Target: DUF5329 domain-containing protein

Target sequence: MKIFSLTFLLLINISVLNNAYAETPSSEIDHLIAYVARSNCDFIRNGSSHPSSEAVEHMQNKYKYFRKKIKTAEQFIEMSASKSTLSGKPYWIKCPDRKEVPSQAWLLEELSRYRQNK

Starting binder sequence: MSNEEIATLLLIVIRFLIANYAPDDPLLHKLLSQAEAAHKNAGSPLFAKNLREPAEKVKKYLESRPEIKEKFGPLYDEMMTMTNSVLREVAKQ

Here is the predicted structure of the unmutated complex.
Amino acid sequence: MKIFSLTFLLLINISVLNNAYAETPSSEIDHLIAYVARSNCDFIRNGSSHPSSEAVEHMQNKYKYFRKKIKTAEQFIEMSASKSTLSGKPYWIKCPDRKEVPSQAWLLEELSRYRQNK
Amino acid sequence: MSNEEIATLLLIVIRFLIANYAPDDPLLHKLLSQAEAAHKNAGSPLFAKNLREPAEKVKKYLESRPEIKEKFGPLYDEMMTMTNSVLREVAKQ
Repeated sequence: MKIFSLTFLLLINISVLNNAYAETPSSEIDHLIAYVARSNCDFIRNGSSHPSSEAVEHMQNKYKYFRKKIKTAEQFIEMSASKSTLSGKPYWIKCPDRKEVPSQAWLLEELSRYRQNK
Repeated sequence: MSNEEIATLLLIVIRFLIANYAPDDPLLHKLLSQAEAAHKNAGSPLFAKNLREPAEKVKKYLESRPEIKEKFGPLYDEMMTMTNSVLREVAKQ
């Protein structure tokens, strides 16, 4: 067998194995939940400020509730972490020494960062 | 939050309970009428006094009926958060 043909098969197999470990929507969602959990930020919903542990619980409960509709990390962000289902009011994140920002934008930025660093 | 926004949070909770949980509950309809009156009079110096009673009763309504929590899951948490925000805001006034 030619050395080139063996090297080509090995490169294909390595590429396939690396793609088999490519991030899934489930692993992206798990990352986002962990990112919130380890943050030192306040999470603002309907005018109330919540610590990150309560934000994680809220996001996880909405994830379960909307499970059949959530197929992507973007859908998870939109449906579980971006706004009140009842009031439509956007959720906000207030981290120490930083301006308050929409929760959706903050999580989409982290999702982008995670995908680039995979 | 403005007084109009504060009253709107409570109205949304009460209307959700009427539409999705107990359409014929006279207590909910009484609370709705009280919250609507406070909303129409959002400029009144009595706004906080007038909204506090229905907000306290909505909170008690939610807490005393564990089946609402089971049925609505995270939407129950939203209703409690919204109601508690109303109570906190009227207490500031």

All structures and binding outcomes here are computed predictions, not measurements.

## Design 1: Thr83→Val

Binder Thr83, in helix 5, has no lasting contact with the target. In simulations of the complex, Thr83→Val is predicted to bind about as favorably as the starting binder, which remains the baseline. Valine makes no contact either, which probably explains the tolerance.

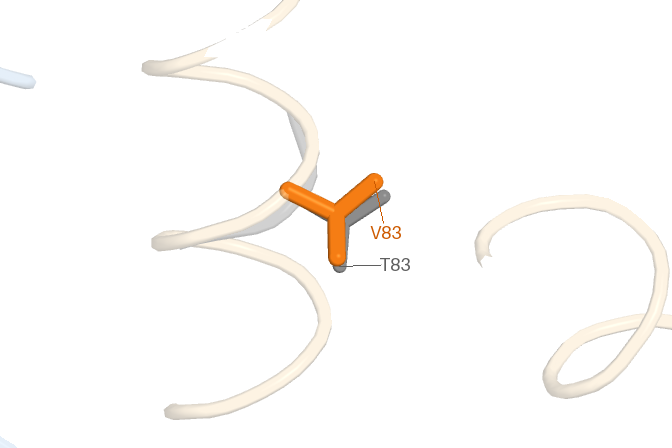
Thr83→Val, with the old side chain gray and the new one orange; target residues, blue in other close-ups, are too distant to appear. Only one of the repeated predictions is pictured each time, with dashes for its possible hydrogen bonds; the text goes by what most predictions agree on, which may be fewer bonds.

## Design 2: Pro74→Asp + Glu78→Lys

Both replacements fall in helix 5. Binder Pro74 rests against target Asn61, Lys62 and Tyr65. Binder Glu78 forms a salt bridge with target Lys62 and lies along the target's Ser84–Leu86 loop, hydrogen-bonding to Ser84, Tyr91 and the backbone of Thr85 and Leu86.

The variant is predicted to bind far worse, and has no reliable placement on the target. Lysine cannot accept hydrogen bonds and would face another positive charge, a likely cause, though losing the proline may contribute.

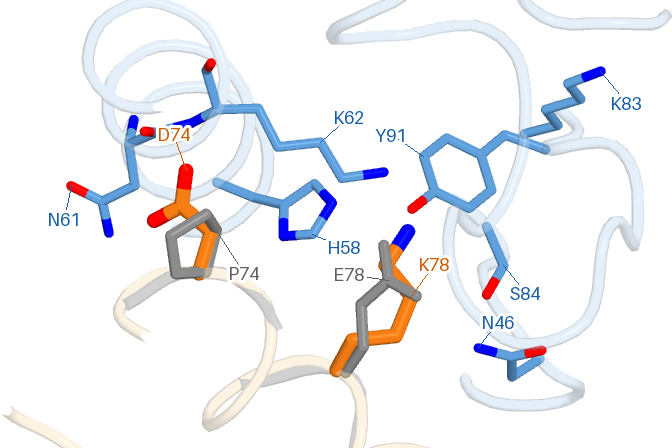
Pro74→Asp + Glu78→Lys laid onto the baseline pose, near target Asn61, Lys62, Ser84 and Tyr91.

## Design 3: Pro74→Ala + Glu78→Val

The same binder residues, which both touch target Lys62, become small and nonpolar. The pair is predicted to be highly detrimental to binding, leaving the complex undefined. Charge reversal is thus not needed for a large loss; removing the glutamate's polar bonds may be enough.

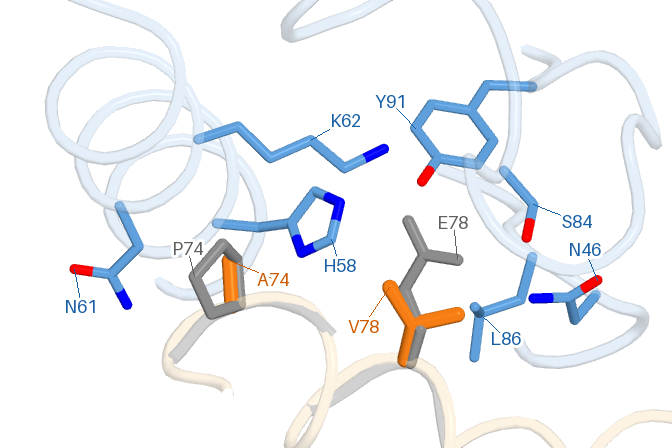
Pro74→Ala + Glu78→Val laid onto the baseline pose, near target Asn61, Lys62 and Leu86.

## Design 4: Glu78→Leu + Arg88→Tyr

Binder Glu78, with its bonds to the target loop, changes alongside Arg88, which hydrogen-bonds to target Ser48. The replacements make modelled binding much worse, and no dependable pose emerges. Binder Pro74 is intact here, adding suspicion to the lost carboxylate, although the tyrosine's effect cannot be separated.

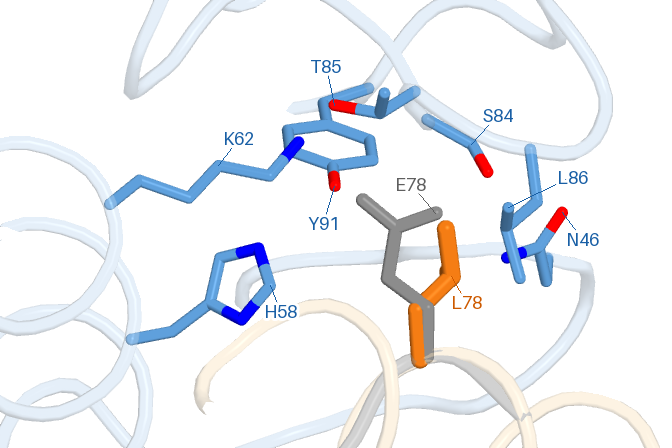
Glu78→Leu laid onto the baseline pose, near target Lys62, Ser84 and Tyr91.

## Design 5: Phe72→Met + Met79→Tyr

Binder Phe72, in helix 4, grazes target Tyr65, while Met79, in helix 5, grazes target Leu86. The pair is expected to leave the binder holding far less tightly. Its position on the target becomes uncertain. Such faint original contacts do not explain the loss, though tyrosine might disturb the binder's own packing.

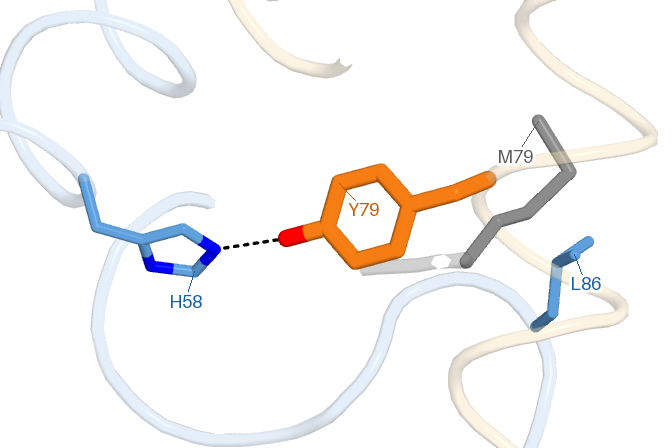
Met79→Tyr with target His58 and Leu86.

## Design 6: Phe72→Tyr + Glu78→Pro

Binder Phe72, at the edge of target Tyr65, gains a hydroxyl, and Glu78, the partner of target Lys62, becomes proline. Predicted binding falls far below the baseline, with no trustworthy pose. Proline removes the carboxylate and may also distort helix 5; the tyrosine's share is unknown.

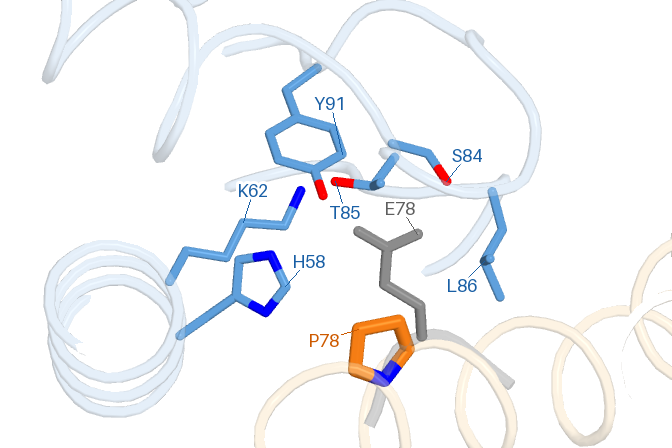
Glu78→Pro laid onto the baseline pose, near target Lys62, Ser84 and Leu86.

## Design 7: Ser85→Thr

Binder Ser85, in helix 5, hydrogen-bonds to the target's Ser48 and Asn46 backbone. In the simulated complex, Ser85→Thr is predicted to bind more favorably, and it becomes the baseline. Threonine keeps both bonds, so its added methyl may help by holding the hydroxyl in a useful orientation.

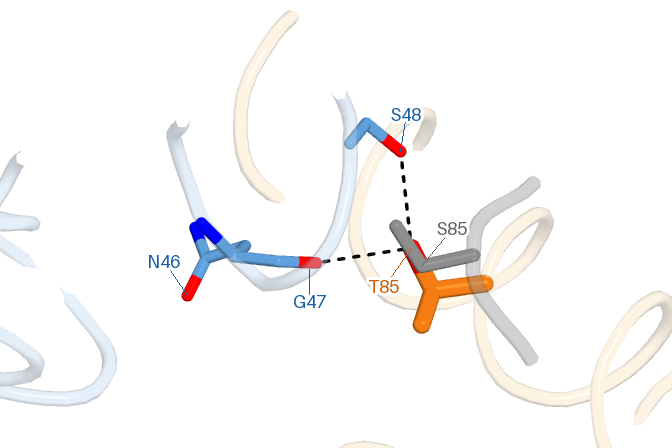
Ser85→Thr with target Asn46, Gly47 and Ser48.

## Design 8: Arg88→Lys

In this baseline, binder Arg88 hydrogen-bonds to the backbone of target Gly47. The lysine variant is predicted to bind about as well and is not kept. Lysine only brushes target Ser48, suggesting that the backbone bond is dispensable, at least while the positive charge remains.

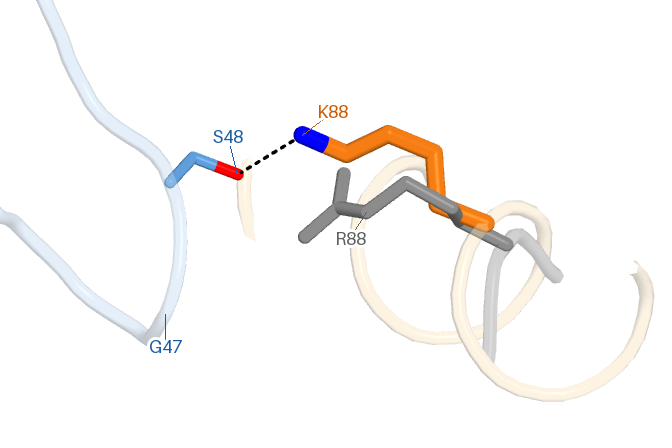
Arg88→Lys with target Gly47 and Ser48.

## Design 9: Ala7→Val + Thr81→Asp

Binder Ala7, in helix 1, has no regular target partner, and Thr81, in helix 5, only skims target Arg45, Asn46, Ser48 and His50. Together the replacements are predicted to benefit binding, and both carry forward.

Asp81 settles against target Arg45 and Ser48, forming a salt bridge with the former, a backbone hydrogen bond with the latter and a hydrogen bond with target His50. Val7 stays out of contact, and binder Met79 loses its packing against target Leu86. Pairing an acid with the target's arginine is a plausible explanation, but neither replacement is tested alone.

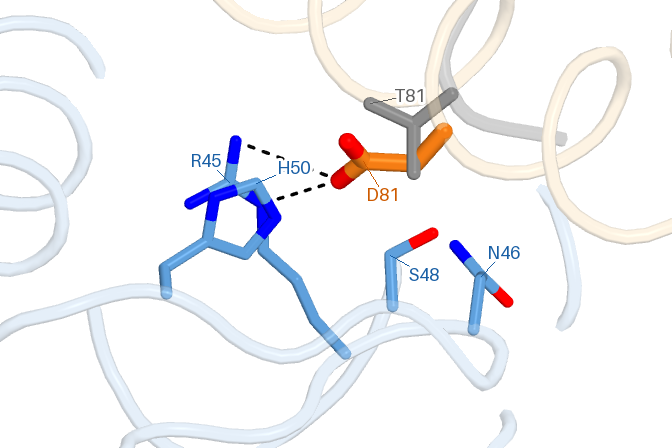
Thr81→Asp with target Arg45, Asn46, Ser48 and His50.

## Design 10: Leu75→Tyr

Binder Leu75, in helix 5, nestles against the target's Tyr65, Thr85 and Leu86. Tyrosine makes computed binding much worse. It touches the same residues, and binder Asp77 gains contacts with target His58 and Asn61, but binder Glu78 stops packing against target Thr85. The larger, rigid ring may crowd the site and shift the helix.

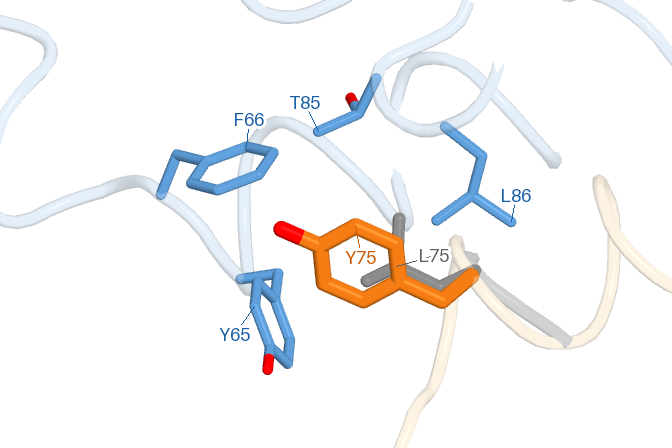
Leu75→Tyr with target Tyr65, Phe66, Thr85 and Leu86.

## Design 11: Leu75→Met

The same binder leucine, between target Tyr65 and the Leu86 loop, becomes methionine. This is expected to leave binding about as tight, and the baseline stands. Methionine keeps the loop contacts but loses target Tyr65, while binder Asp77 and Met82 gain packing against target His58 and Ser87, respectively. A flexible nonpolar chain seems to fit more easily than a ring.

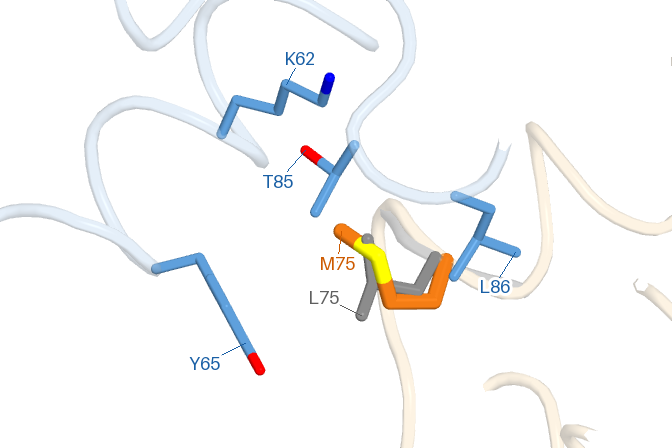
Leu75→Met with target Lys62, Tyr65, Thr85 and Leu86.

## Design 12: Phe16→Ser + Arg88→Lys

Binder Phe16, in helix 1, leans on target Leu86, and binder Arg88 bonds to the target's Gly47 backbone. The prediction places the pair about level with the baseline, which is retained. Serine scarcely reaches Leu86, while lysine here preserves the Gly47 bond. The aromatic contact appears nonessential, perhaps because other binder residues also cover Leu86.

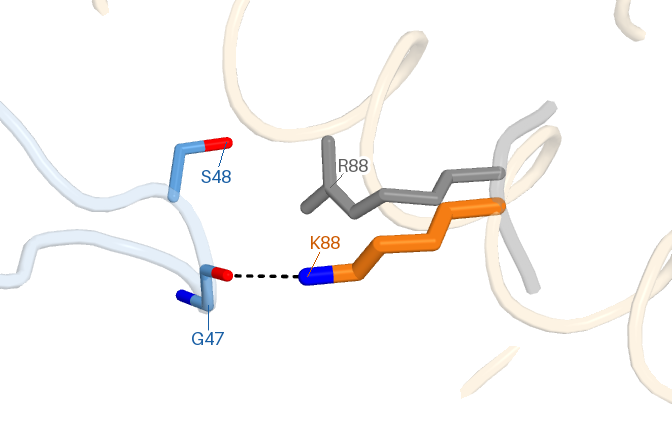
Arg88→Lys in the paired variant, with target Gly47 and Ser48.

## Design 13: Thr85→Ile

Binder Thr85 hydrogen-bonds to the target's Asn46 backbone and Ser48. In simulations, Thr85→Ile is predicted to bind far less favorably than the baseline. Isoleucine lies against target Gly47 but makes neither bond, and binder Asp81 loses its backbone bond to target Ser48. Since threonine and isoleucine are both branched, the missing hydroxyl is the likely cause, possibly compounded by extra bulk.

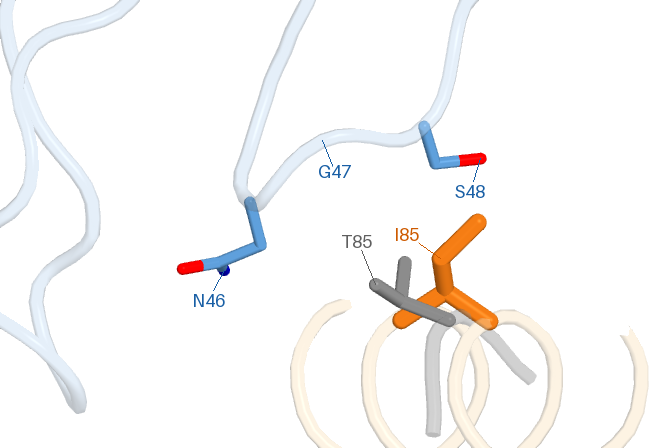
Thr85→Ile with target Asn46, Gly47 and Ser48.

## Design 14: Asp77→Asn + Arg88→Gln

Binder Asp77 lightly touches target Arg45, His58 and Asn61, while binder Arg88 bonds to the target's Gly47 backbone. The variant is predicted to bind far worse. Asn77 no longer reaches target Arg45, Gln88 has no stable partner, and binder Asp81 loses its packing against Arg45. Removing both charges may loosen the hold on the target's Arg45–Ser48 segment, though either replacement could dominate.

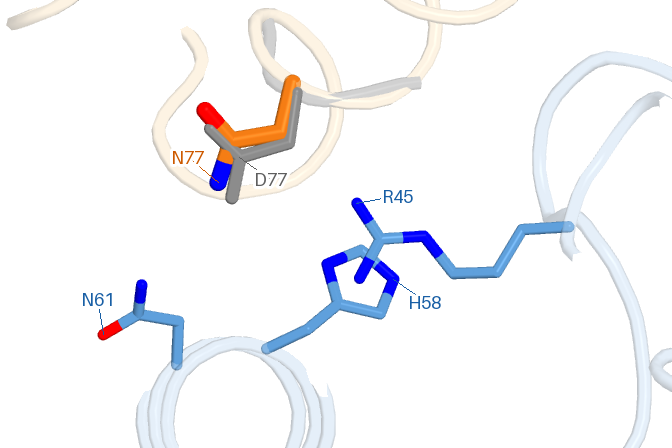
Asp77→Asn with target Arg45, His58 and Asn61.

## Design 15: Glu78→His + Asp81→Trp

Binder Glu78 and Asp81 form salt bridges with target Lys62 and Arg45, respectively. Replacing both is predicted to be severely detrimental to binding, and the binder cannot be placed with confidence. The rings probably suit these sites poorly because they add bulk and offer no negative charge.

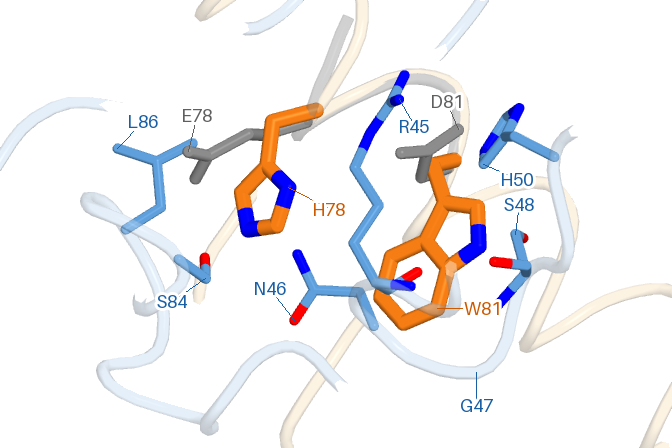
Glu78→His + Asp81→Trp laid onto the baseline pose, near target Arg45, His50, Ser84 and Leu86.

## Design 16: Lys71→Leu + Phe72→Ala

In binder helix 4, Lys71 makes no persistent target contact and Phe72 just reaches target Tyr65. The replacements make modelled binding better, and both enter the baseline. Leu71 remains out of contact and Ala72 remains marginal, so the contacts do not explain the gain. A change in the binder's internal packing is one possibility.

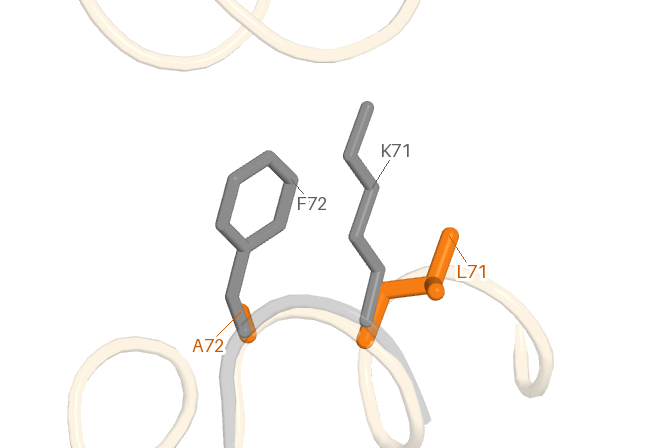
Lys71→Leu + Phe72→Ala, with no target residue near enough to draw.

## Design 17: Leu9→Val + Met79→Ala

Binder Leu9, in helix 1, rests on target Lys89, and binder Met79 brushes target Leu86. Shortening both is expected to leave binding less tight. Val9 loses its contact, while Ala79 stays marginal. Binder Ile12 gives way to Met82 at target Ser87, and binder Asp81 and Thr85 lose hydrogen bonds to target Ser48. These scattered changes suggest that the smaller side chains alter how the binder sits.

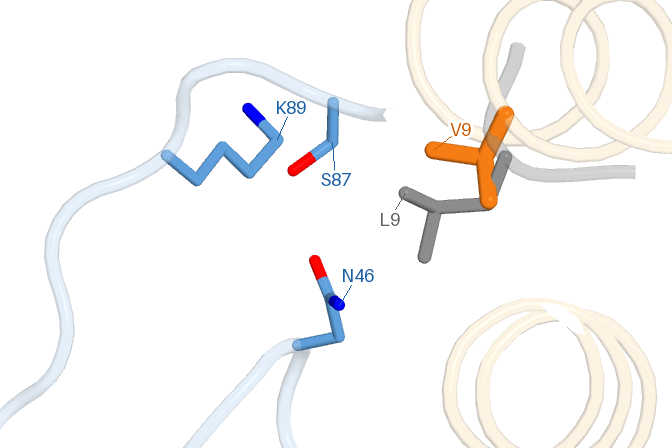
Leu9→Val with target Asn46, Ser87 and Lys89.

## Design 18: Ile12→Lys + Glu78→Arg

Binder Ile12, in helix 1, covers target Leu86 and Ser87, while binder Glu78 bonds to that same loop and to target Lys62. Computed binding lands far below the baseline, with no convincing arrangement of the complex. Arginine probably repels Lys62, and the new lysine may put a charge against nonpolar Leu86.

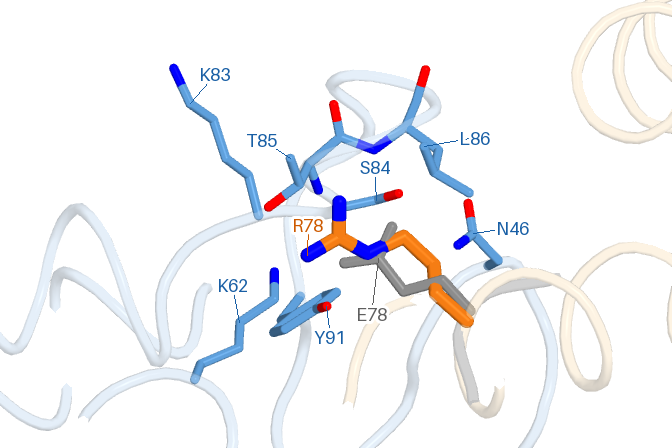
Glu78→Arg laid onto the baseline pose, near target Lys62, Ser84, Leu86 and Tyr91.

## What the target wants

Design 16 is the best overall, carrying Ala7→Val + Lys71→Leu + Phe72→Ala + Thr81→Asp + Ser85→Thr. It is predicted to bind far better than the starting binder, with a confidently modelled interface.

Final binder sequence: MSNEEIVTLLLIVIRFLIANYAPDDPLLHKLLSQAEAAHKNAGSPLFAKNLREPAEKVKKYLESRPEIKELAGPLYDEMMDMTNTVLREVAKQ

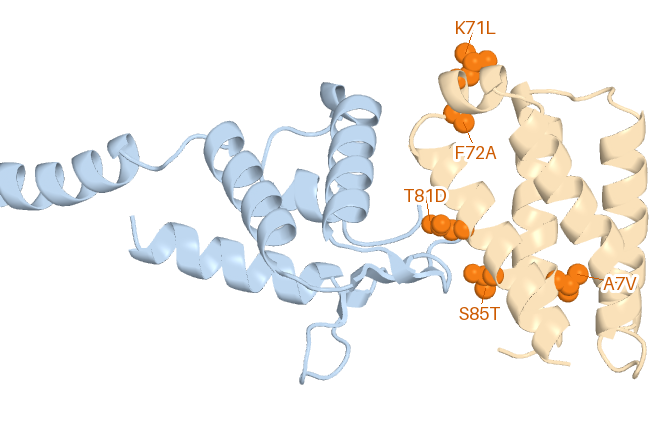
The final complex, with the target pale blue, the binder pale orange and the changed side chains as orange spheres.

The predictions favor a binder whose helix 5 presents two acids and a hydroxyl. Glu78 engages the target's Lys62, Tyr91 and Ser84–Leu86 loop, and Asp81 meets target Arg45, Ser48 and His50. Binder position 85 needs a small hydroxyl-bearing side chain for target Asn46 and Ser48, with threonine preferred to serine.

Nonpolar contacts complete the modelled interface. Binder Ile12, Phe16, Leu75 and Met82 surround target Leu86, binder Pro74 sits against the target helix, and binder Leu9 reaches target Lys89. Leucine or methionine suits position 75, Phe16 appears replaceable, and position 88 accepts arginine or lysine.

The predictions argue against tyrosine at binder position 75, isoleucine at 85, neutralizing Asp77 and Arg88 together, and either tested pair that replaces Met79. Most consistently, they favor keeping Glu78: every design without it loses a reliable pose, although each also carries a second replacement.